# Reading the interface between a minibinder and an XRE family regulator

Our target is an XRE family transcriptional regulator from Pseudomonadota: MTEQSRARSIEQTSDEKHPLRNLVDRHNGDTVPVNRSLTLSTTVRQLRLAAGLTLNQLAKRSALAPSTLSKIENGQMSPTYDSIVSLASGLGVDVGELFEGKSVPAISGRRAITRRGEGIKHSTGHYDYEMLCTDLANKKFVPLLSEIKANSTQSFSAMISHAGEEFFYVLSGEVTLHTEHYAPARLGPGDSCYFDSTMGHALVSTGDEPATVLWICSQVSGALAE

Our starting binder has 80 residues: MSDDSDREEIERLVDRIRERLNEIIQRLGKRGDEDPENEKYLSQVEYLEILLQMFRNDPDQLRQILAALDQLADAVERDR

Co-folded model of the target and the binder:
């Protein structure tokens, strides 16, 4: 492979449809320090890692050889525009996201499905829980299904409080929500509530039948640190 | 506030739960980032942290959370 092959590759990246023209043209006049977060190679690597992809997996998605992708990520090769489009497609992002300097890599395209009854179940004396969508970590909130056992008010001695925000939706049965600052509220199927969980609260089943509730709870980093 | 011995037991249980959570997280880190089962285990840790927050003042619930963490720790140890 000759020096002419490398020069022709550079020429291909300079065509008029190419969004990288400003990056290439920075070599003509003034030397501008390249911001580490602004280089294409750094951005591709950061987006690949944020998407949880190995180099081989992205290469397959982008129809690029793994050695070519490695050289692009290490700044050893300038990609053609067609390669940039293929990389964006393989990463599940728009081409513009490859050129944004301070872009925090988005974990795009994540989806988990839990079929009915296939969540991870825990049983307690007062509540049964089914953890939903457990194939994904680092969710901004966690969904769980709760069955609140009948006559559960007899088991509570105090309200609880913690950091975060919570939402619940009653699927069946009736519940009573006890919170600081408010009178107790009865909720039946189709009713919902959103509350700041730093307010003292307790949710109990009202009467002889269990209640089923969908909970959405925000994740709070640092719960372990207190 | 009902009883000082109840508060002391809750604090002991929460401390034990924190220690188990940290041990599990450290073991997941040692298994490597590419292990496909790590994300499932980490997700379960995150749910158990939510349950800890929701039931922090209930010793019976805390004991059951700790038992669930023990089961999770055993699964992480046995899984390659």
């Amino acid at each position: 492979m000759t020096e002419q092959s490398r020069a022709r590759s550079i020429e291909q990246t300079s065509d008029e449809k190419h969004p990288l023209r400003n990056l290439v043209d920075r070599h003509n006049g003034d030397t501008v320090p390249v911001n580490r977060s602004l280089t294409l190679s750094t951005t591709v690597r950061q987006l690949r890692l944020a998407a949880g992809l190995t180099l081989n997996q992205l290469a397959k998605r982008s129809a690029l050889a793994p050695s070519t992708l490695s050289k692009i990520e290490n700044g050893q090769m300038s990609p053609t525009y067609d390669s940039i489009v293929s990389l964006a497609s393989g990463l599940g992002v728009d081409v513009g996201e490859l050129f944004e300097g301070k872009s925090v890599p988005a974990i795009s395209g994540r989806r988990a499905i839990t079929r009915r009854g296939e969540g991870i179940k825990h049983s307690t004396g007062h509540y049964d829980y089914e953890m939903l969508c457990t194939d994904l970590a680092n969710k901004k909130f966690v969904p769980l299904l709760s069955e609140i056992k009948a006559n559960s008010t007899q088991s509570f001695s105090a309200m609880i409080s913690h950091a975060g925000e919570e939402f619940f939706y009653v699927l069946s049965g009736e519940v009573t929500l006890h919170t600081e600052h408010y009178a107790p509220a009865r909720l039946g199927p189709g009713d919902s509530c959103y509350f700041d969980s730093t307010m003292g609260h307790a949710l109990v089943s009202t009467g002889d039948e269990p209640a089923t509730v969908l909970w959405i709870c925000s994740q709070v980093s640092g719960a372990l640190a207190e | 506030m009902s009883d000082d011995s109840d508060r002391e037991e809750i604090e002991r249980l929460v401390d034990r739960i924190r220690e188990r959570l940290n041990e599990i997280i450290q073991r997941l880190g040692k298994r490597g980032d590419e292990d496909p089962e790590n994300e499932k285990y980490l997700s379960q840790v995150e749910y158990l942290e939510i349950l800890l927050q929701m039931f922090r003042n209930d010793p019976d619930q805390l004991r059951q959370i700790l038992a669930a963490l023990d089961q999770l720790a055993d699964a992480v140890e046995r899984d390659r």

The binder's second helix lies across target strands bearing Y129, M131, V142 and W215, and reaches the loop around A137. Its first helix meets L224 in the target's tail, and its third touches T124. Every structure and binding verdict here comes from computation rather than experiment. At each step, a script edits the incumbent, the best design so far.

## The acidic residues of helix 2

We begin with E to Q at position 39. This glutamate forms a salt bridge with target R110, rests against D135, L136 and A137, and hydrogen-bonds to the A137 backbone. Swapped into the incumbent, the replacement does not appreciably alter predicted binding, and we leave it behind. Glutamine keeps only the backbone bond, suggesting that the salt bridge is dispensable.

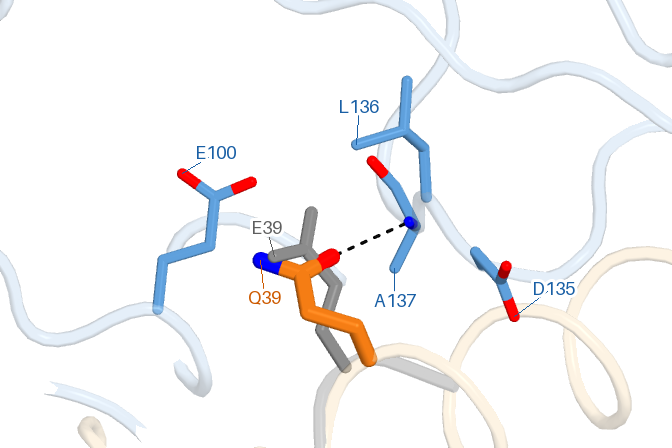
E to Q at position 39 near target E100 and D135 to A137, with the old side chain gray, the new one orange and target residues blue. Only one of the repeated predictions is pictured each time, with dashes for its possible hydrogen bonds; only those that persist from model to model count as bonds in the text.

Next comes E to A at position 49, where the glutamate has no consistent target contact. The short version: likely worse binding. The variant finds no reliable pose and is dropped, and the contacts don't tell us why.

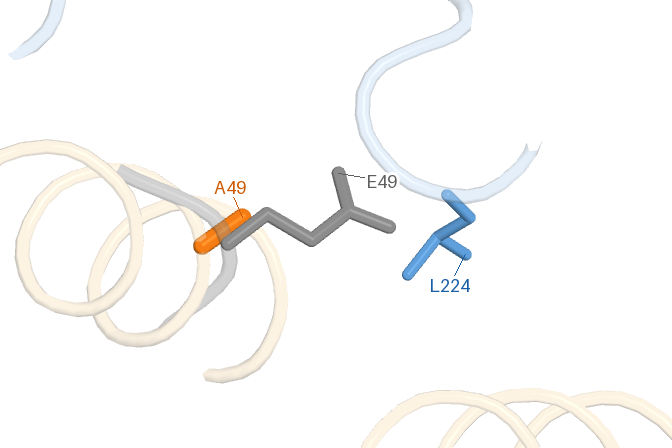
E to A at position 49, laid onto the earlier pose near target L224.

Now take E to D at position 46. The glutamate lies against target A137 and Q219, hydrogen-bonding to Q219 and the N138 backbone. Built from the incumbent, this variant is predicted to be the weaker binder, so it goes no further. Its placement is again uncertain. Aspartate keeps the charge but is one carbon shorter, so perhaps reach matters here.

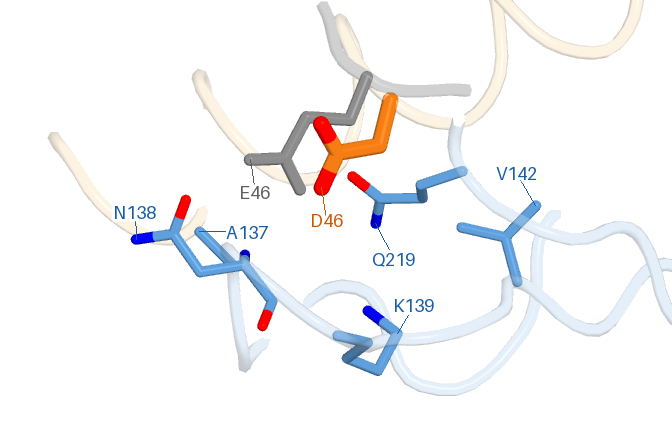
E to D at position 46, laid onto the earlier pose near target A137, N138 and Q219.

## Helix 1 and the far end of helix 2

On helix 1 we try I to L at position 25, whose isoleucine makes no lasting target contact. Predicted affinity improves, and this becomes the incumbent. Leucine nestles against target Y81, I84 and F99, while binder L28 also reaches F99 and binder Q26 bonds to the backbone of target P79. Leucine branches farther from the backbone, which probably suits both the helix and this hydrophobic patch.

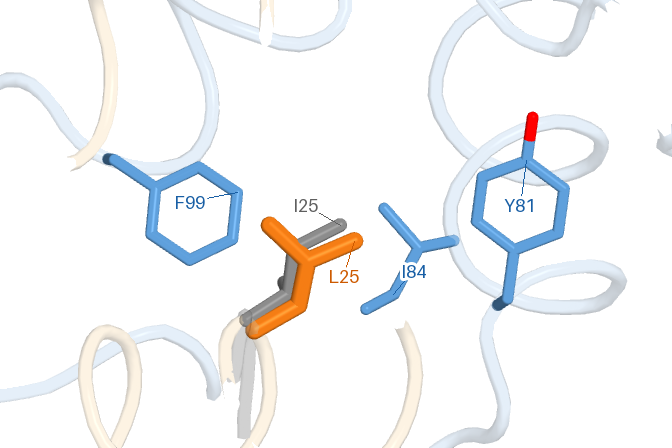
I to L at position 25, with target Y81, I84 and F99.

The next step pairs Q to A at position 53 with M to H at position 54. The glutamine hydrogen-bonds to target H162 and touches V220, and the methionine leans on I160. The computed outcome is an improvement, and both replacements carry forward. Alanine still touches H162 and V220, while histidine retains I160 and hydrogen-bonds to target H162, E166 and H201. That polar cluster plausibly welcomes a ring that can donate and accept hydrogen bonds, but we cannot divide the credit between the replacements.

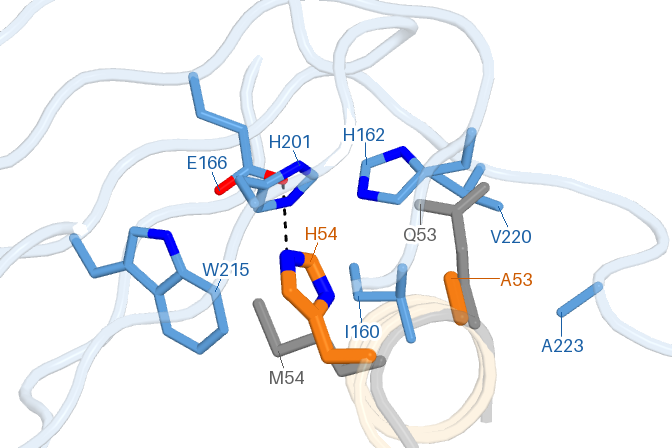
Q to A at position 53 and M to H at position 54, with target H162, E166, H201 and V220.

## Against the target's helices and tail

Consider L to Y at position 42, a helix 2 leucine touching target F99 and A137. All told, the variant is expected to bind far more weakly, and the incumbent stays. Tyrosine keeps F99 but loses A137, and helix 1 gives up contacts with target Y81, F99 and L40. The larger ring may be crowding that helix away.

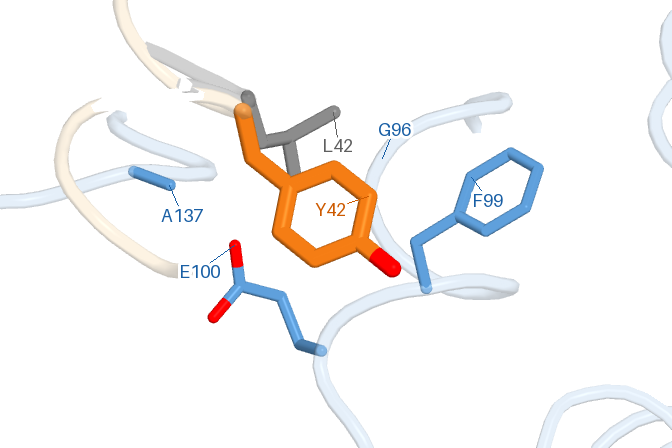
L to Y at position 42, with target G96, F99, E100 and A137.

Then we have R to H at position 18, on helix 1. Arginine forms a salt bridge with target D82, bonds to the L224 backbone, and lies along L224 and E226. In the model, this replacement severely impairs binding, so we discard it. The pose shifts, histidine merely grazes L224, and binder V14 and I17 lose that residue. A shorter, mostly neutral side chain apparently cannot tie D82 to the tail.

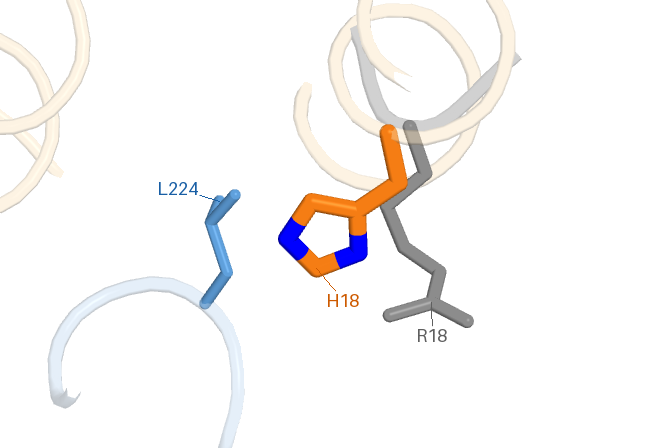
R to H at position 18, with the old binder laid onto the new pose near target L224.

We return to helix 2 for E to L at position 49. In the current incumbent, this glutamate touches target S221 and hydrogen-bonds to Y81 and the backbones of G222 and A223. In short, binding is likely much worse, and the replacement is dropped. Leucine retains only packing against Y81. It cannot supply those hydrogen bonds, which may explain the decline, although alanine cost something even before they appeared.

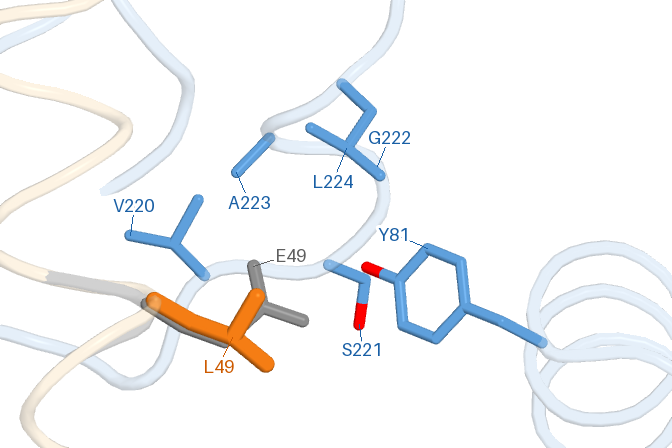
E to L at position 49, with target Y81 and V220 to L224.

## Over the target's strands

On helix 3 we make I to T at position 65, where isoleucine only brushes target H122. Set against the incumbent, this variant is the stronger predicted binder, and it takes over. Threonine hardly touches H122 either, so the contacts leave the gain unexplained.

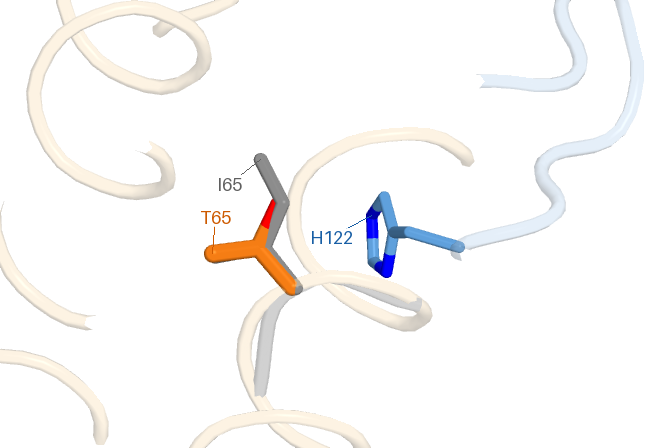
I to T at position 65, beside target H122.

Next is L to F at position 51, a helix 2 leucine seated against target H122, Y129 and W215. Predicted affinity is about maintained, and we keep the leucine. Phenylalanine holds H122 and Y129 but trades W215 for M131, seemingly an even exchange of hydrophobic contacts.

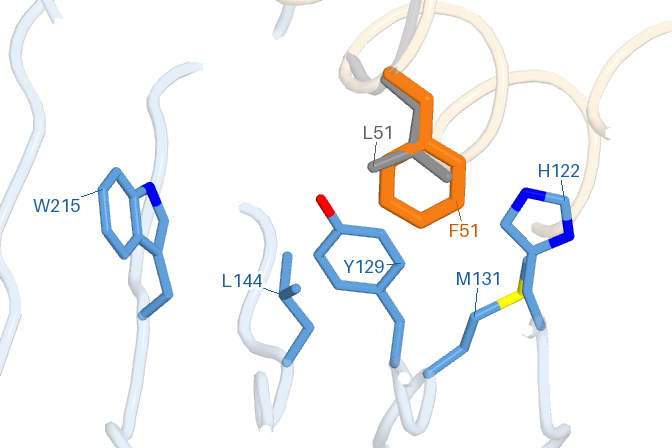
L to F at position 51, with target H122, Y129, M131, L144 and W215.

## Along the target's loops

This step combines E to R at position 39 with E to Q at position 46. The first glutamate pairs with target R110, and the second bonds to Q219 and the N138 backbone. The computed outcome is essentially no change, and neither is adopted. Arginine finds a salt bridge with target E100 instead. Glutamine bonds to N138 and still touches Q219. Position 46 may therefore need length and polarity more than charge, though the paired replacement clouds that reading.

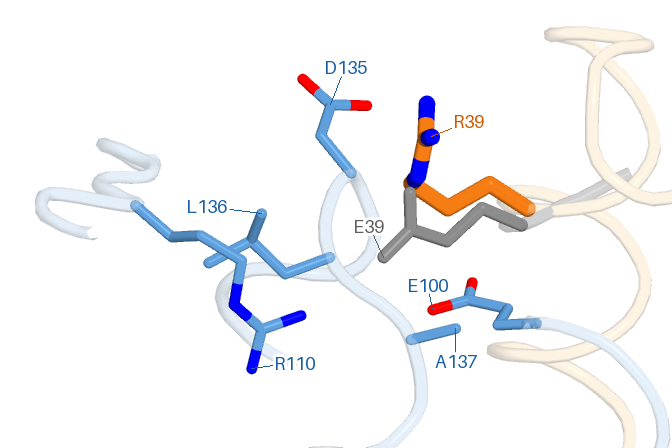
E to R at position 39, with target E100, R110 and D135 to A137.

Now try E to P at position 46, again replacing the glutamate that meets target A137, N138 and Q219. Overall, the variant is predicted to bind much more weakly, and we set it aside. Proline touches only Q219, and binder E39 loses its salt bridge. Proline cannot make glutamate's hydrogen bonds, and probably strains the middle of the helix too.

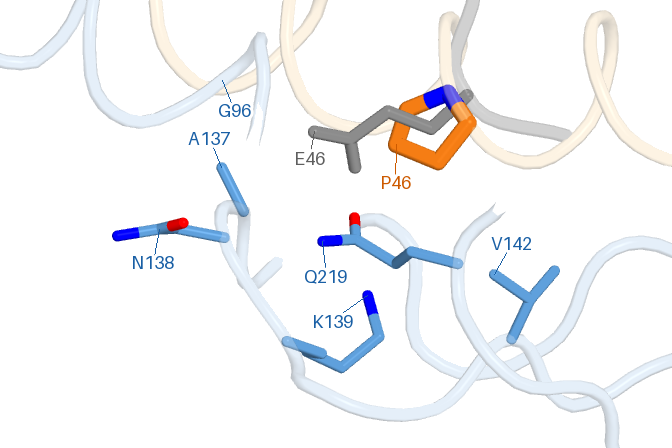
E to P at position 46, with nearby target residues including A137, N138 and Q219.

We also try E to P at position 39, whose glutamate contacts target R110, L136 and A137. Placed in the incumbent, it leaves modelled binding about the same and is not retained. Proline just skims target T134 to A137. Helices accommodate proline more easily in their first turn, as here, and this side chain's contacts again look optional.

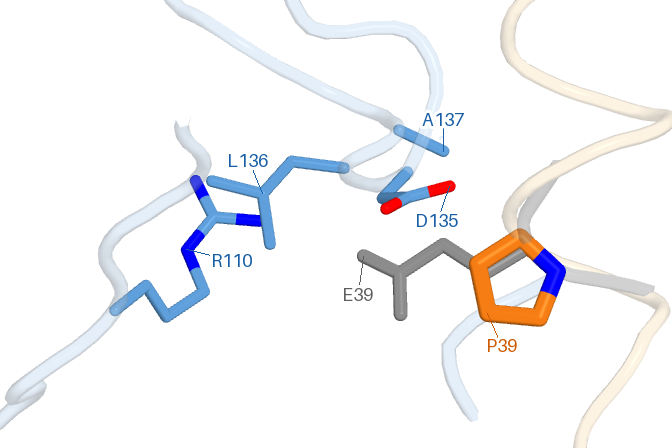
E to P at position 39, with target R110 and D135 to A137.

Another step joins E to L at position 49 with L to F at position 51. The glutamate bonds to target Y81 and the tail backbone, while the leucine meets H122, Y129 and W215. The upshot is likely worse binding, so the incumbent stands. The new leucine touches Y81, S221 and A223, and phenylalanine touches H122, Y129, M131 and L144. Given the single replacements, the missing hydrogen bonds at 49 are the likelier cause.

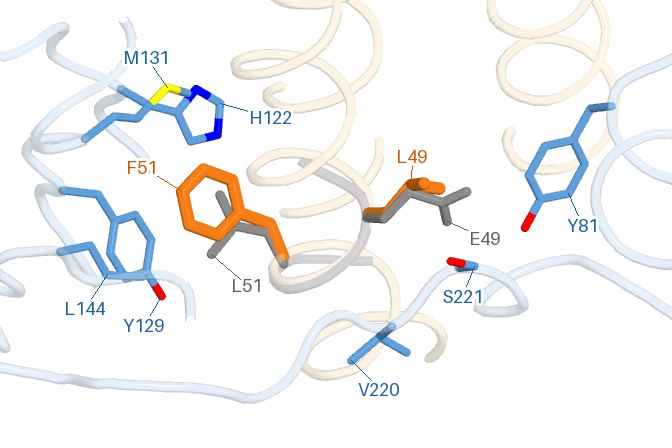
E to L at position 49 and L to F at position 51, with target residues including Y81, Y129, M131 and S221.

## The binder's loop and the start of helix 2

Here we make E to D at position 34, a loop glutamate in glancing contact with target S37. This variant is predicted to be neither clearly stronger nor weaker than the incumbent, which stays. Aspartate settles against S37, but this peripheral contact appears to add little.

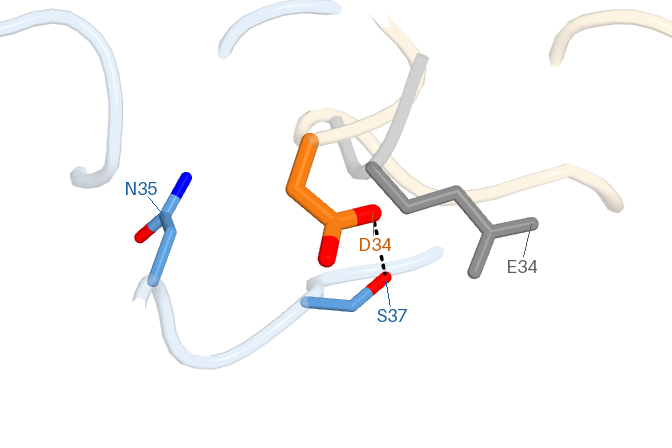
E to D at position 34, with target N35 and S37.

Then comes N to T at position 38, where asparagine has no regular target partner. Expected affinity holds roughly level, and we keep the asparagine. Threonine finds no partner either, which presumably explains the indifference.

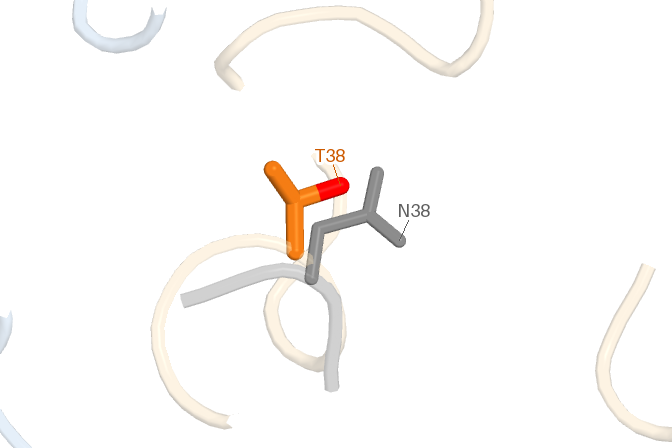
N to T at position 38, with no target residue close enough to draw.

## What this target asks of a binder

The best design carries L25, A53, H54 and T65, and is predicted to bind far better than the start, with a confidently modelled interface: MSDDSDREEIERLVDRIRERLNEILQRLGKRGDEDPENEKYLSQVEYLEILLAHFRNDPDQLRQTLAALDQLADAVERDR

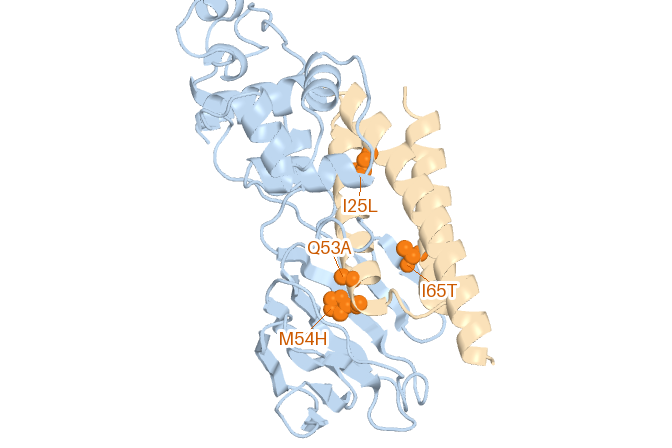
The final complex, with the target pale blue, the binder pale orange and the changed side chains as orange spheres.

The predictions favor hydrophobic packing flanked by well-placed polar groups. Binder position 25 suits leucine, against target Y81, I84 and F99, and position 42 prefers leucine to tyrosine. Binder Y47, I50 and F55 cover the target's strands, though none was varied, and position 51 accepts leucine or phenylalanine.

Among polar positions, the models favor arginine at binder 18 for target D82 and the tail, glutamate at 49 for Y81 and the tail backbone, and glutamate, or possibly glutamine, at 46 for N138 and Q219. Histidine at 54, facing target H162, E166 and H201, is favored together with alanine at 53. Threonine is preferred at 65 for unclear reasons, while 34, 38 and 39 tolerate the replacements tried.

The predictions argue against shortening the side chains at 18 and 46, putting proline at 46, adding a bulky ring at 42, or making 49 nonpolar.